Student: The starting design is a nanobody against an ArnR1-like winged helix-turn-helix protein from Methanosarcinaceae, possibly just one domain of it.

Target: MKPFQKRSRLEIIRDILKVIRESNNSISPTKLQRFSNLSFQMFEEYVKDLEKKGLIEAKPYKEKRKIYSLTDKGRTFLDKYQDFVNFLADFGL

Nanobody: EVQLVESGGGLVQAGGSLRLSCAASGRLNDNMEVGWFRQAPGKERTFVARIILIHDYTYYADSVKGRFTISRDNAKNTVYLQMNSLKPEDTAIYYCAAEEVGPDDDDYRYWGQGTQVTVSS

Predicted complex (target, then binder):
Amino acid sequence: MKPFQKRSRLEIIRDILKVIRESNNSISPTKLQRFSNLSFQMFEEYVKDLEKKGLIEAKPYKEKRKIYSLTDKGRTFLDKYQDFVNFLADFGL
Amino acid sequence: EVQLVESGGGLVQAGGSLRLSCAASGRLNDNMEVGWFRQAPGKERTFVARIILIHDYTYYADSVKGRFTISRDNAKNTVYLQMNSLKPEDTAIYYCAAEEVGPDDDDYRYWGQGTQVTVSS
Repeated sequence: MKPFQKRSRLEIIRDILKVIRESNNSISPTKLQRFSNLSFQMFEEYVKDLEKKGLIEAKPYKEKRKIYSLTDKGRTFLDKYQDFVNFLADFGL
Repeated sequence: EVQLVESGGGLVQAGGSLRLSCAASGRLNDNMEVGWFRQAPGKERTFVARIILIHDYTYYADSVKGRFTISRDNAKNTVYLQMNSLKPEDTAIYYCAAEEVGPDDDDYRYWGQGTQVTVSS
């Protein structure tokens, strides 16, 4: 962790969605928190909001466990975000 | 399957530096994290540093912050631990380990055999 660098809200959302995609769309809450570099409180707040907005969904996995997956809306957000980042890069931003 | 081989250990005087390497023989993909752990004689293995390959964020145990740096070289499929300002209490066998992102919460799946670091006063 870089001790003095904070991500914007959109960067955090991008990171969460990217981690889920790279997990072949199936990741435990514990690994999602760890790979997204979030405190437990921030993780809970972000995933609750992303579920409410329909970007991710929780699915049952094995007995009494769950995993997170991207919805179609979540995949679309991530694709468009990456297109925007690439666009900015074309201008040296 | 991924095999990990640590190298770069040795004997060094306090205040000195060493760089450990963790070379992977299989794919070390962006969907993994790589960590360094150490085990002093008669003690449990403890976390030292990790790097999350999907975004290159790094994490350090408090005892090594400011002195150790974890990094990677994608072209060489290798992760490094740069250890500066070494102290006798850093003496341990250093292990490289890797874990995949996924639905299961198992411990690190892949481990190297370790490389000895000895820091003399």

With each chain numbered sequentially, how does it sit?

Tutor: CDR3 runs past the target's Ser28 and Lys31 to strand residues Tyr61 and Lys62. CDR2 meets the target's Lys18, Val19, Glu22, Phe35 and Asn37, while CDR1 reaches its Glu22, Arg34 and Phe35. All structures and outcomes here are computed, not measured, and real binding may differ.

Student: What does Pro103Leu do in CDR3, where the proline rests against target Ser26 and Tyr61?

Tutor: Computed binding goes down sharply, and no reliable pose emerges. Proline's ring restricts the backbone, so it may hold the loop in a shape that leucine cannot.

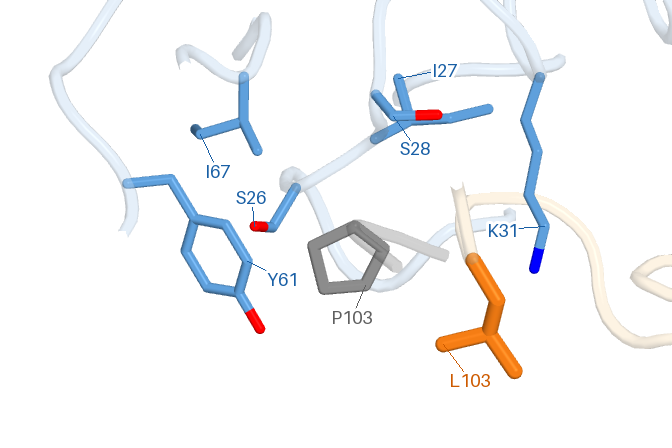
Pro103Leu overlaid on the earlier pose near target Ser26 and Tyr61, with the old side chain gray, the new orange and target residues blue. The close-ups each come from a single predicted structure, whose polar contacts are dashed; the text goes by what most predictions agree on, which may be fewer bonds.

Student: And Gly102Arg next door? The glycine forms a backbone-to-backbone hydrogen bond with target Ser28.

Tutor: It ranks far worse, with no trustworthy placement. Where two backbones meet so closely, there is probably little room for a side chain.

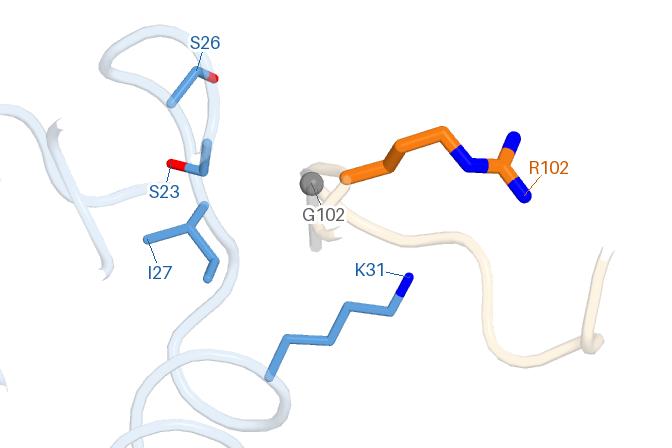
Gly102Arg with target Ser23, Ser26, Ile27 and Lys31.

Student: What about Asn31Leu/Thr58Ile? Asn31 in CDR1 lies against target Glu22, and Thr58 in CDR2 grazes target Lys2.

Tutor: The ranking hardly moves, so the baseline, our best design so far, stays. Leu31 has no lasting contact, and Ile58 just brushes target Met1. The binder's Met32 and Glu99 gain packing on target Phe35 while its Val101 loses it, so the changes may cancel.

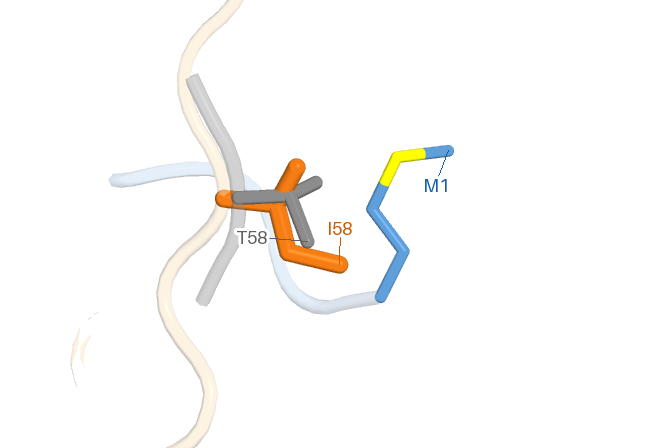
Thr58Ile near target Met1, with the old binder overlaid on the new pose.

Student: Next is Glu33Phe/Tyr57Trp. Glu33 in CDR1 touches target Phe35 and salt-bridges Arg34; Tyr57 in CDR2 leans on target Arg7 and Asn37.

Tutor: The pair ranks worse, and its pose is uncertain. Either larger ring might crowd the interface, but their effects cannot be separated.

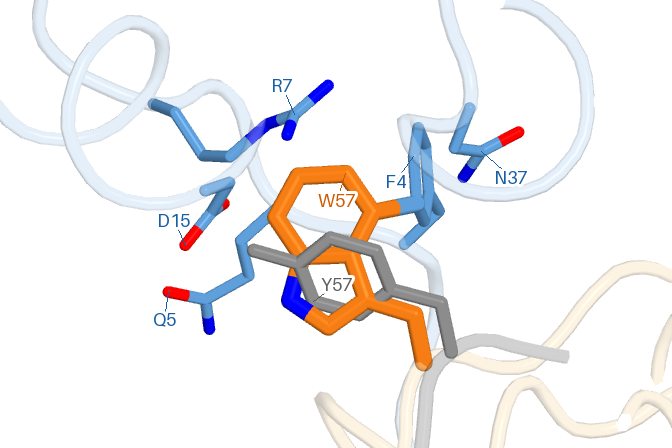
Tyr57Trp with target Phe4, Arg7, Asp15 and Asn37.

Student: How does Gly102Tyr fare, at the backbone link to target Ser28?

Tutor: Computed binding goes down steeply, without a dependable pose. An uncharged ring does no better than arginine, which points to bulk or backbone shape as the problem.

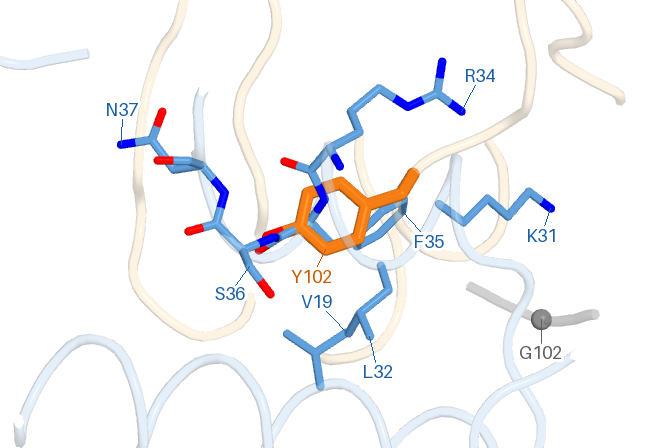
Gly102Tyr overlaid on the earlier pose, with target Lys31, Arg34 and Phe35.

Student: Glu99Asp shortens a CDR3 residue that packs and forms a salt bridge with target Lys31. What follows?

Tutor: It ranks better and becomes the baseline. Asp99 bridges to both Lys31 and Arg34 on the target's helix. The shorter side chain seems to place the same negative charge where two positive partners can share it.

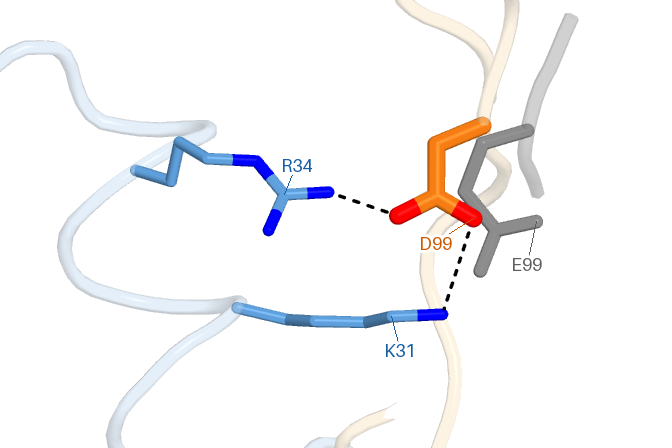
Glu99Asp with target Lys31 and Arg34.

Student: With Asp99 in place, what about Gly102Ile, again opposite target Ser28?

Tutor: That ranks far worse and yields no convincing pose. Branched isoleucine probably has neither the compactness nor the backbone freedom of glycine.

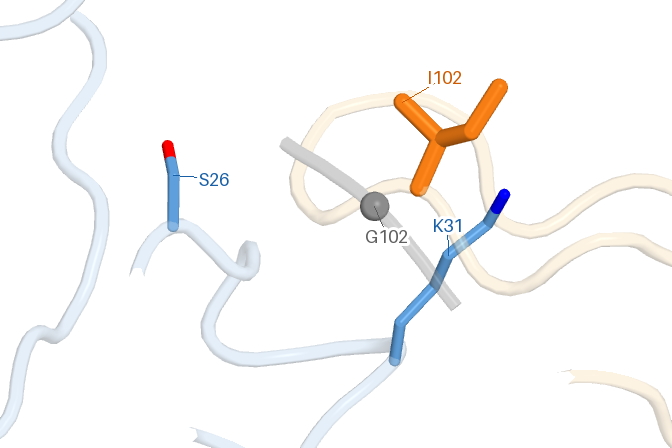
Gly102Ile overlaid on the earlier pose, near target Ser26 and Lys31.

Student: And Asp56Leu in CDR2, where the aspartate only skims target Gln5?

Tutor: Computed binding is essentially unchanged, and the edit is not kept. Leu56 finds no consistent partner, so its hydrophobic surface apparently has nothing to cover.

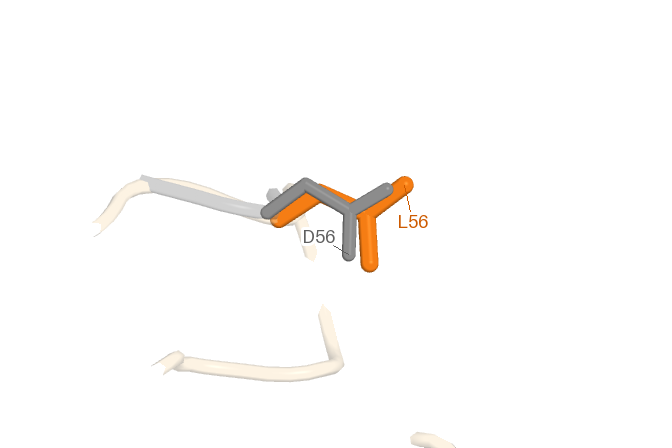
Asp56Leu, with no target residue close enough to draw.

Student: Tyr59Phe removes a hydroxyl in CDR2. In this baseline, the tyrosine has only a faint contact with target Asn37.

Tutor: It ranks about level, so Tyr59 stays. Phe59 makes no stable contact. The starting design had a hydrogen bond here, but by now the hydroxyl seems to contribute little.

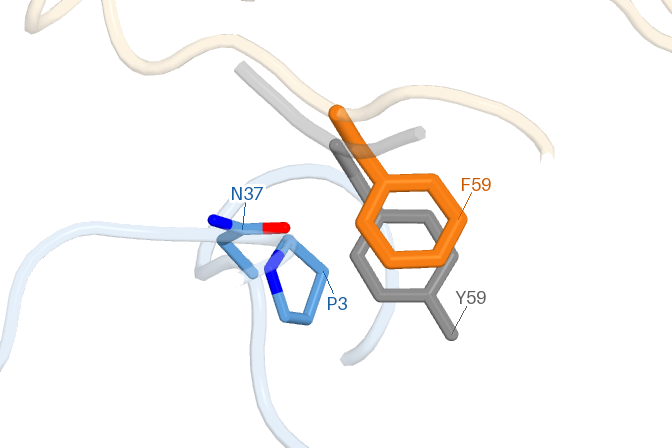
Tyr59Phe with target Pro3 and Asn37.

Student: What of Asp104Asn in CDR3? The aspartate salt-bridges target Lys62, packs and hydrogen-bonds with Tyr61, and has a backbone hydrogen bond to Lys31.

Tutor: There is no real change in rank, and Asp104 remains. Asparagine keeps both hydrogen bonds and replaces the salt bridge with another to target Lys62. Polar partnering may matter more here than charge.

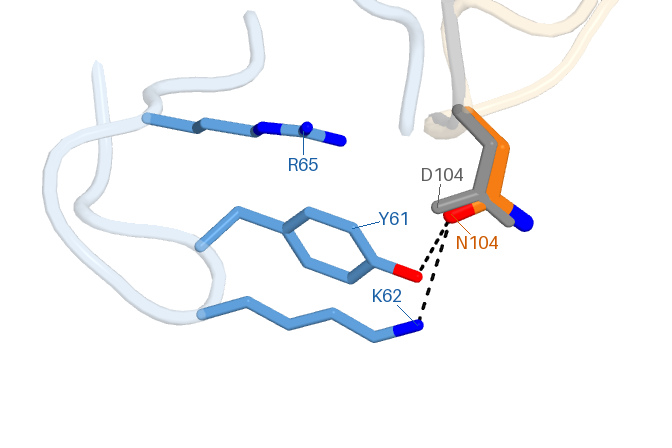
Asp104Asn with target Tyr61, Lys62 and Arg65.

Student: Then His55Asn in CDR2. The histidine sits against target Asp15 and hydrogen-bonds to it.

Tutor: Computed binding goes down a long way. Asn55 scarcely reaches target Asp15 or Phe35, and the binder's Ile52 and Tyr57 lose packing on target Asn37 and Gln5, respectively. Asparagine can hydrogen-bond too, but probably lacks the ring's reach and its support for the loop.

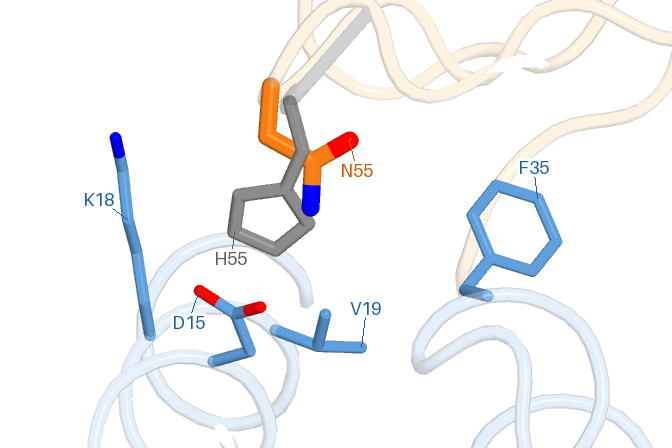
His55Asn with target Asp15, Lys18, Val19 and Phe35.

Student: How about Val101Met in CDR3? The valine nestles against target Ser23, Ile27 and Phe35.

Tutor: Computed binding goes up, and Met101 joins the baseline. It keeps those contacts and adds target Val19 and Glu22, while the binder's Asp30 also settles against Glu22. A longer, flexible side chain likely fills this largely hydrophobic patch more completely.

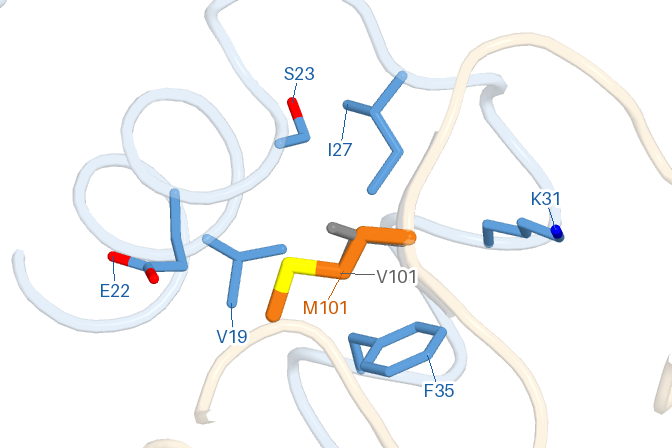
Val101Met with target Val19, Glu22, Ser23, Ile27 and Phe35.

Student: Now Glu100Ser/Asp105Tyr, both in CDR3. Glu100 has a backbone hydrogen bond to target Lys31, and Asp105 hydrogen-bonds to target Ser28.

Tutor: Together they rank far worse. Ser100 keeps its backbone bond, but Tyr105 trades its hydrogen bond for packing on target Ser28 and Arg65. The pose shifts, costing contacts in CDR1 and CDR2. The bulky tyrosine is a plausible cause, though neither edit is tested alone.

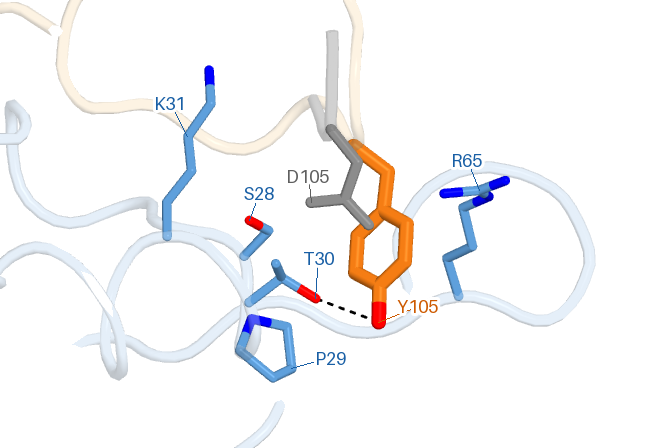
Asp105Tyr with target Ser28, Thr30, Lys31 and Arg65.

Student: What does Pro103Ser do to the residue lying on target Ser26 and Tyr61?

Tutor: Down goes computed binding, by a wide margin, and the placement is unreliable. Small serine and larger leucine both fare poorly, suggesting that proline's ring itself matters.

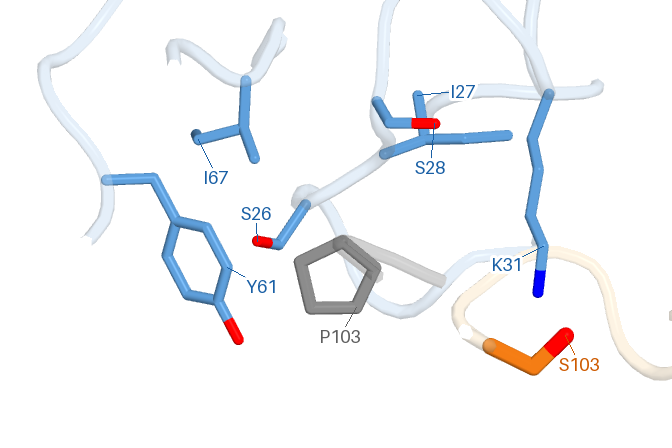
Pro103Ser overlaid on the earlier pose, near target Ser26, Ser28 and Tyr61.

Student: Glu100Lys reverses a charge at the residue whose backbone bonds to target Lys31. What happens?

Tutor: The rank holds steady, and Glu100 is retained. The bond survives, and the binder's Asp106 adds its own backbone bond to target Lys31. A main-chain contact presumably depends little on side-chain charge.

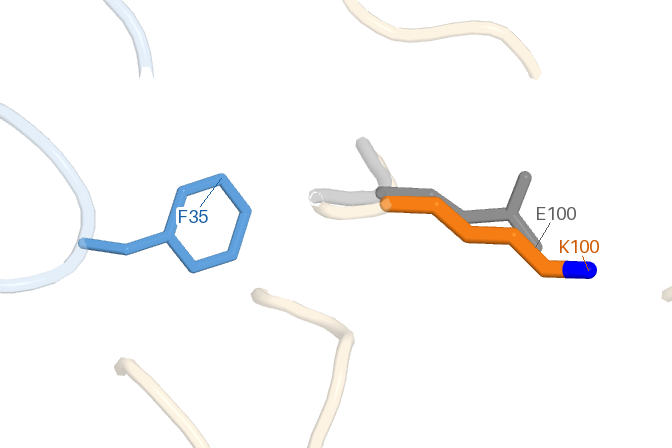
Glu100Lys with target Phe35.

Student: What about Gly102Arg on this baseline, where glycine still pairs with the backbone of target Ser28?

Tutor: It ranks worse. This time a pose is predicted, with Arg102 making a backbone bond to target Lys31 instead. Neighboring CDR3 residues swap partners, and the binder's Asp106 replaces Asp105 at target Ser28. The loop appears to rearrange around the arginine, sacrificing the backbone pairing.

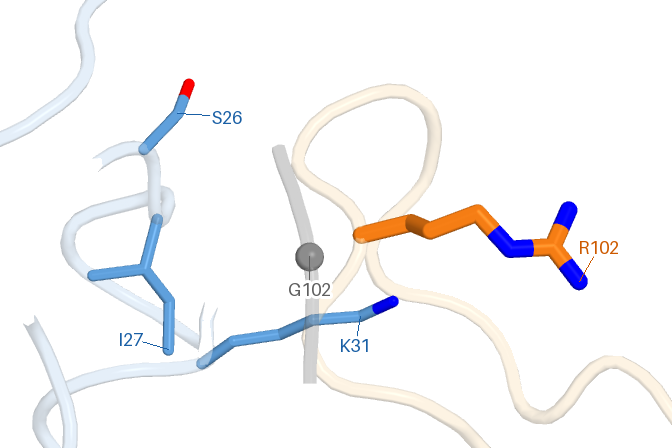
Gly102Arg with target Ser26, Ile27 and Lys31.

Student: And Met101Trp? The methionine touches target Val19, Glu22, Ser23, Ile27 and Phe35.

Tutor: Computed binding goes down heavily. Trp101 loses target Ile27, and the binder's Asp30, Ile52 and Ile54 each lose a contact. The patch seems to have room for more than valine, but not for a rigid double ring.

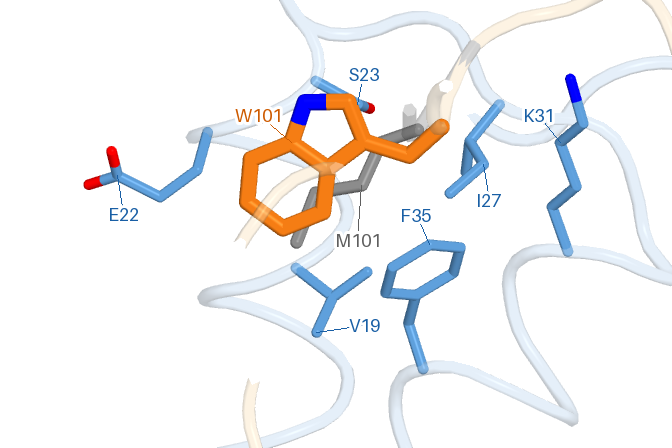
Met101Trp with target Val19, Glu22, Ser23, Ile27 and Phe35.

Student: Consider Asp30Ser/Glu33Leu in CDR1. Asp30 lies against target Glu22; Glu33 packs on target Arg34 and Phe35, with a salt bridge to the arginine.

Tutor: This pair ranks better and is carried forward. Ser30 hydrogen-bonds to target Glu22, and Leu33 keeps both packing contacts without the bridge. In CDR3, Pro103 leaves target Ser26, and the backbone bond to target Lys31 passes from Asp104 to Asp106. Serine may relieve repulsion between two acids, and leucine may suit the phenyl ring, but the round cannot divide the credit.

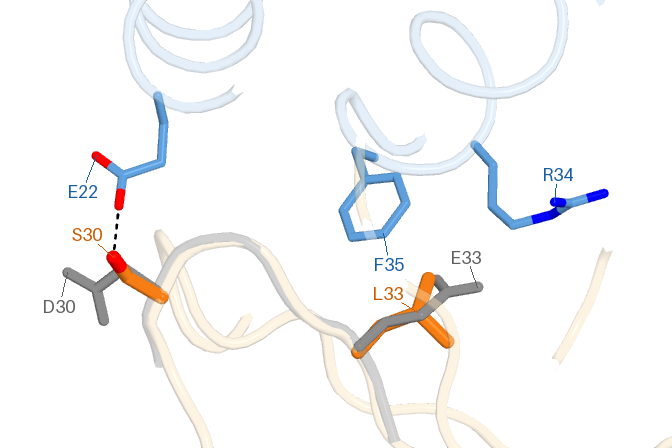
Asp30Ser/Glu33Leu with target Glu22, Arg34 and Phe35.

Student: What about Asn31Ile between them? The asparagine now only brushes target Glu22 and Phe35.

Tutor: It ranks far worse. Ile31 has no persistent contact, Ser30 loses its bond to target Glu22, and Met101 slips off target Val19 and Ile27. Leucine was tolerated here in an earlier pair, so isoleucine's branching near the backbone, or the changed neighbors, may be responsible. Its own contacts do not explain the drop.

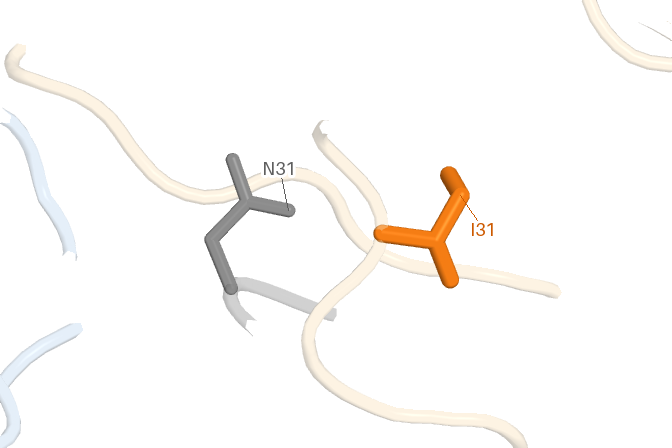
Asn31Ile, with the old binder overlaid on the new pose and no target residue close enough to draw.

Student: Which design comes out best overall?

Tutor: The one carrying Asp30Ser/Glu33Leu/Glu99Asp/Val101Met. It ranks far better than the start, and its interface is confidently predicted.

Best design: EVQLVESGGGLVQAGGSLRLSCAASGRLNSNMLVGWFRQAPGKERTFVARIILIHDYTYYADSVKGRFTISRDNAKNTVYLQMNSLKPEDTAIYYCAADEMGPDDDDYRYWGQGTQVTVSS

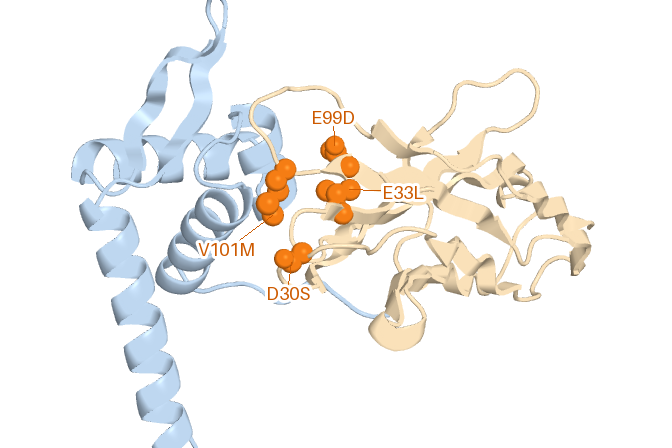
The final complex, with the target pale blue, the binder pale orange and the side chains that differ from the start as orange spheres.

Student: So what does this target want from a binder?

Tutor: The predictions favor a closely fitted CDR3. Its Asp99 shares a charge between target Lys31 and Arg34, and flexible Met101 fills the patch around target Val19, Ile27 and Phe35. Gly102 pairs with the backbone of target Ser28, and Pro103 rests on target Tyr61. The binder's position 104 accepts aspartate or asparagine, while its Asp105, Asp106 and Asp107 meet target Arg65, Lys31 and Arg34, respectively.

In CDR1, the predictions favor small, polar Ser30 together with hydrophobic Leu33. In CDR2 they favor keeping His55, which in the best design hydrogen-bonds to the backbone of target Phe35, alongside packing from Ile52, Ile54 and Tyr57. The edits tried at binder positions 56 and 59, and a charge reversal at 100, make little difference.

They argue against replacing the binder's Gly102 or Pro103, and against tryptophan at 101, asparagine at 55 or isoleucine at 31. Large rings at 33, 57 and 105 are also suspect, though each appears only in a paired edit.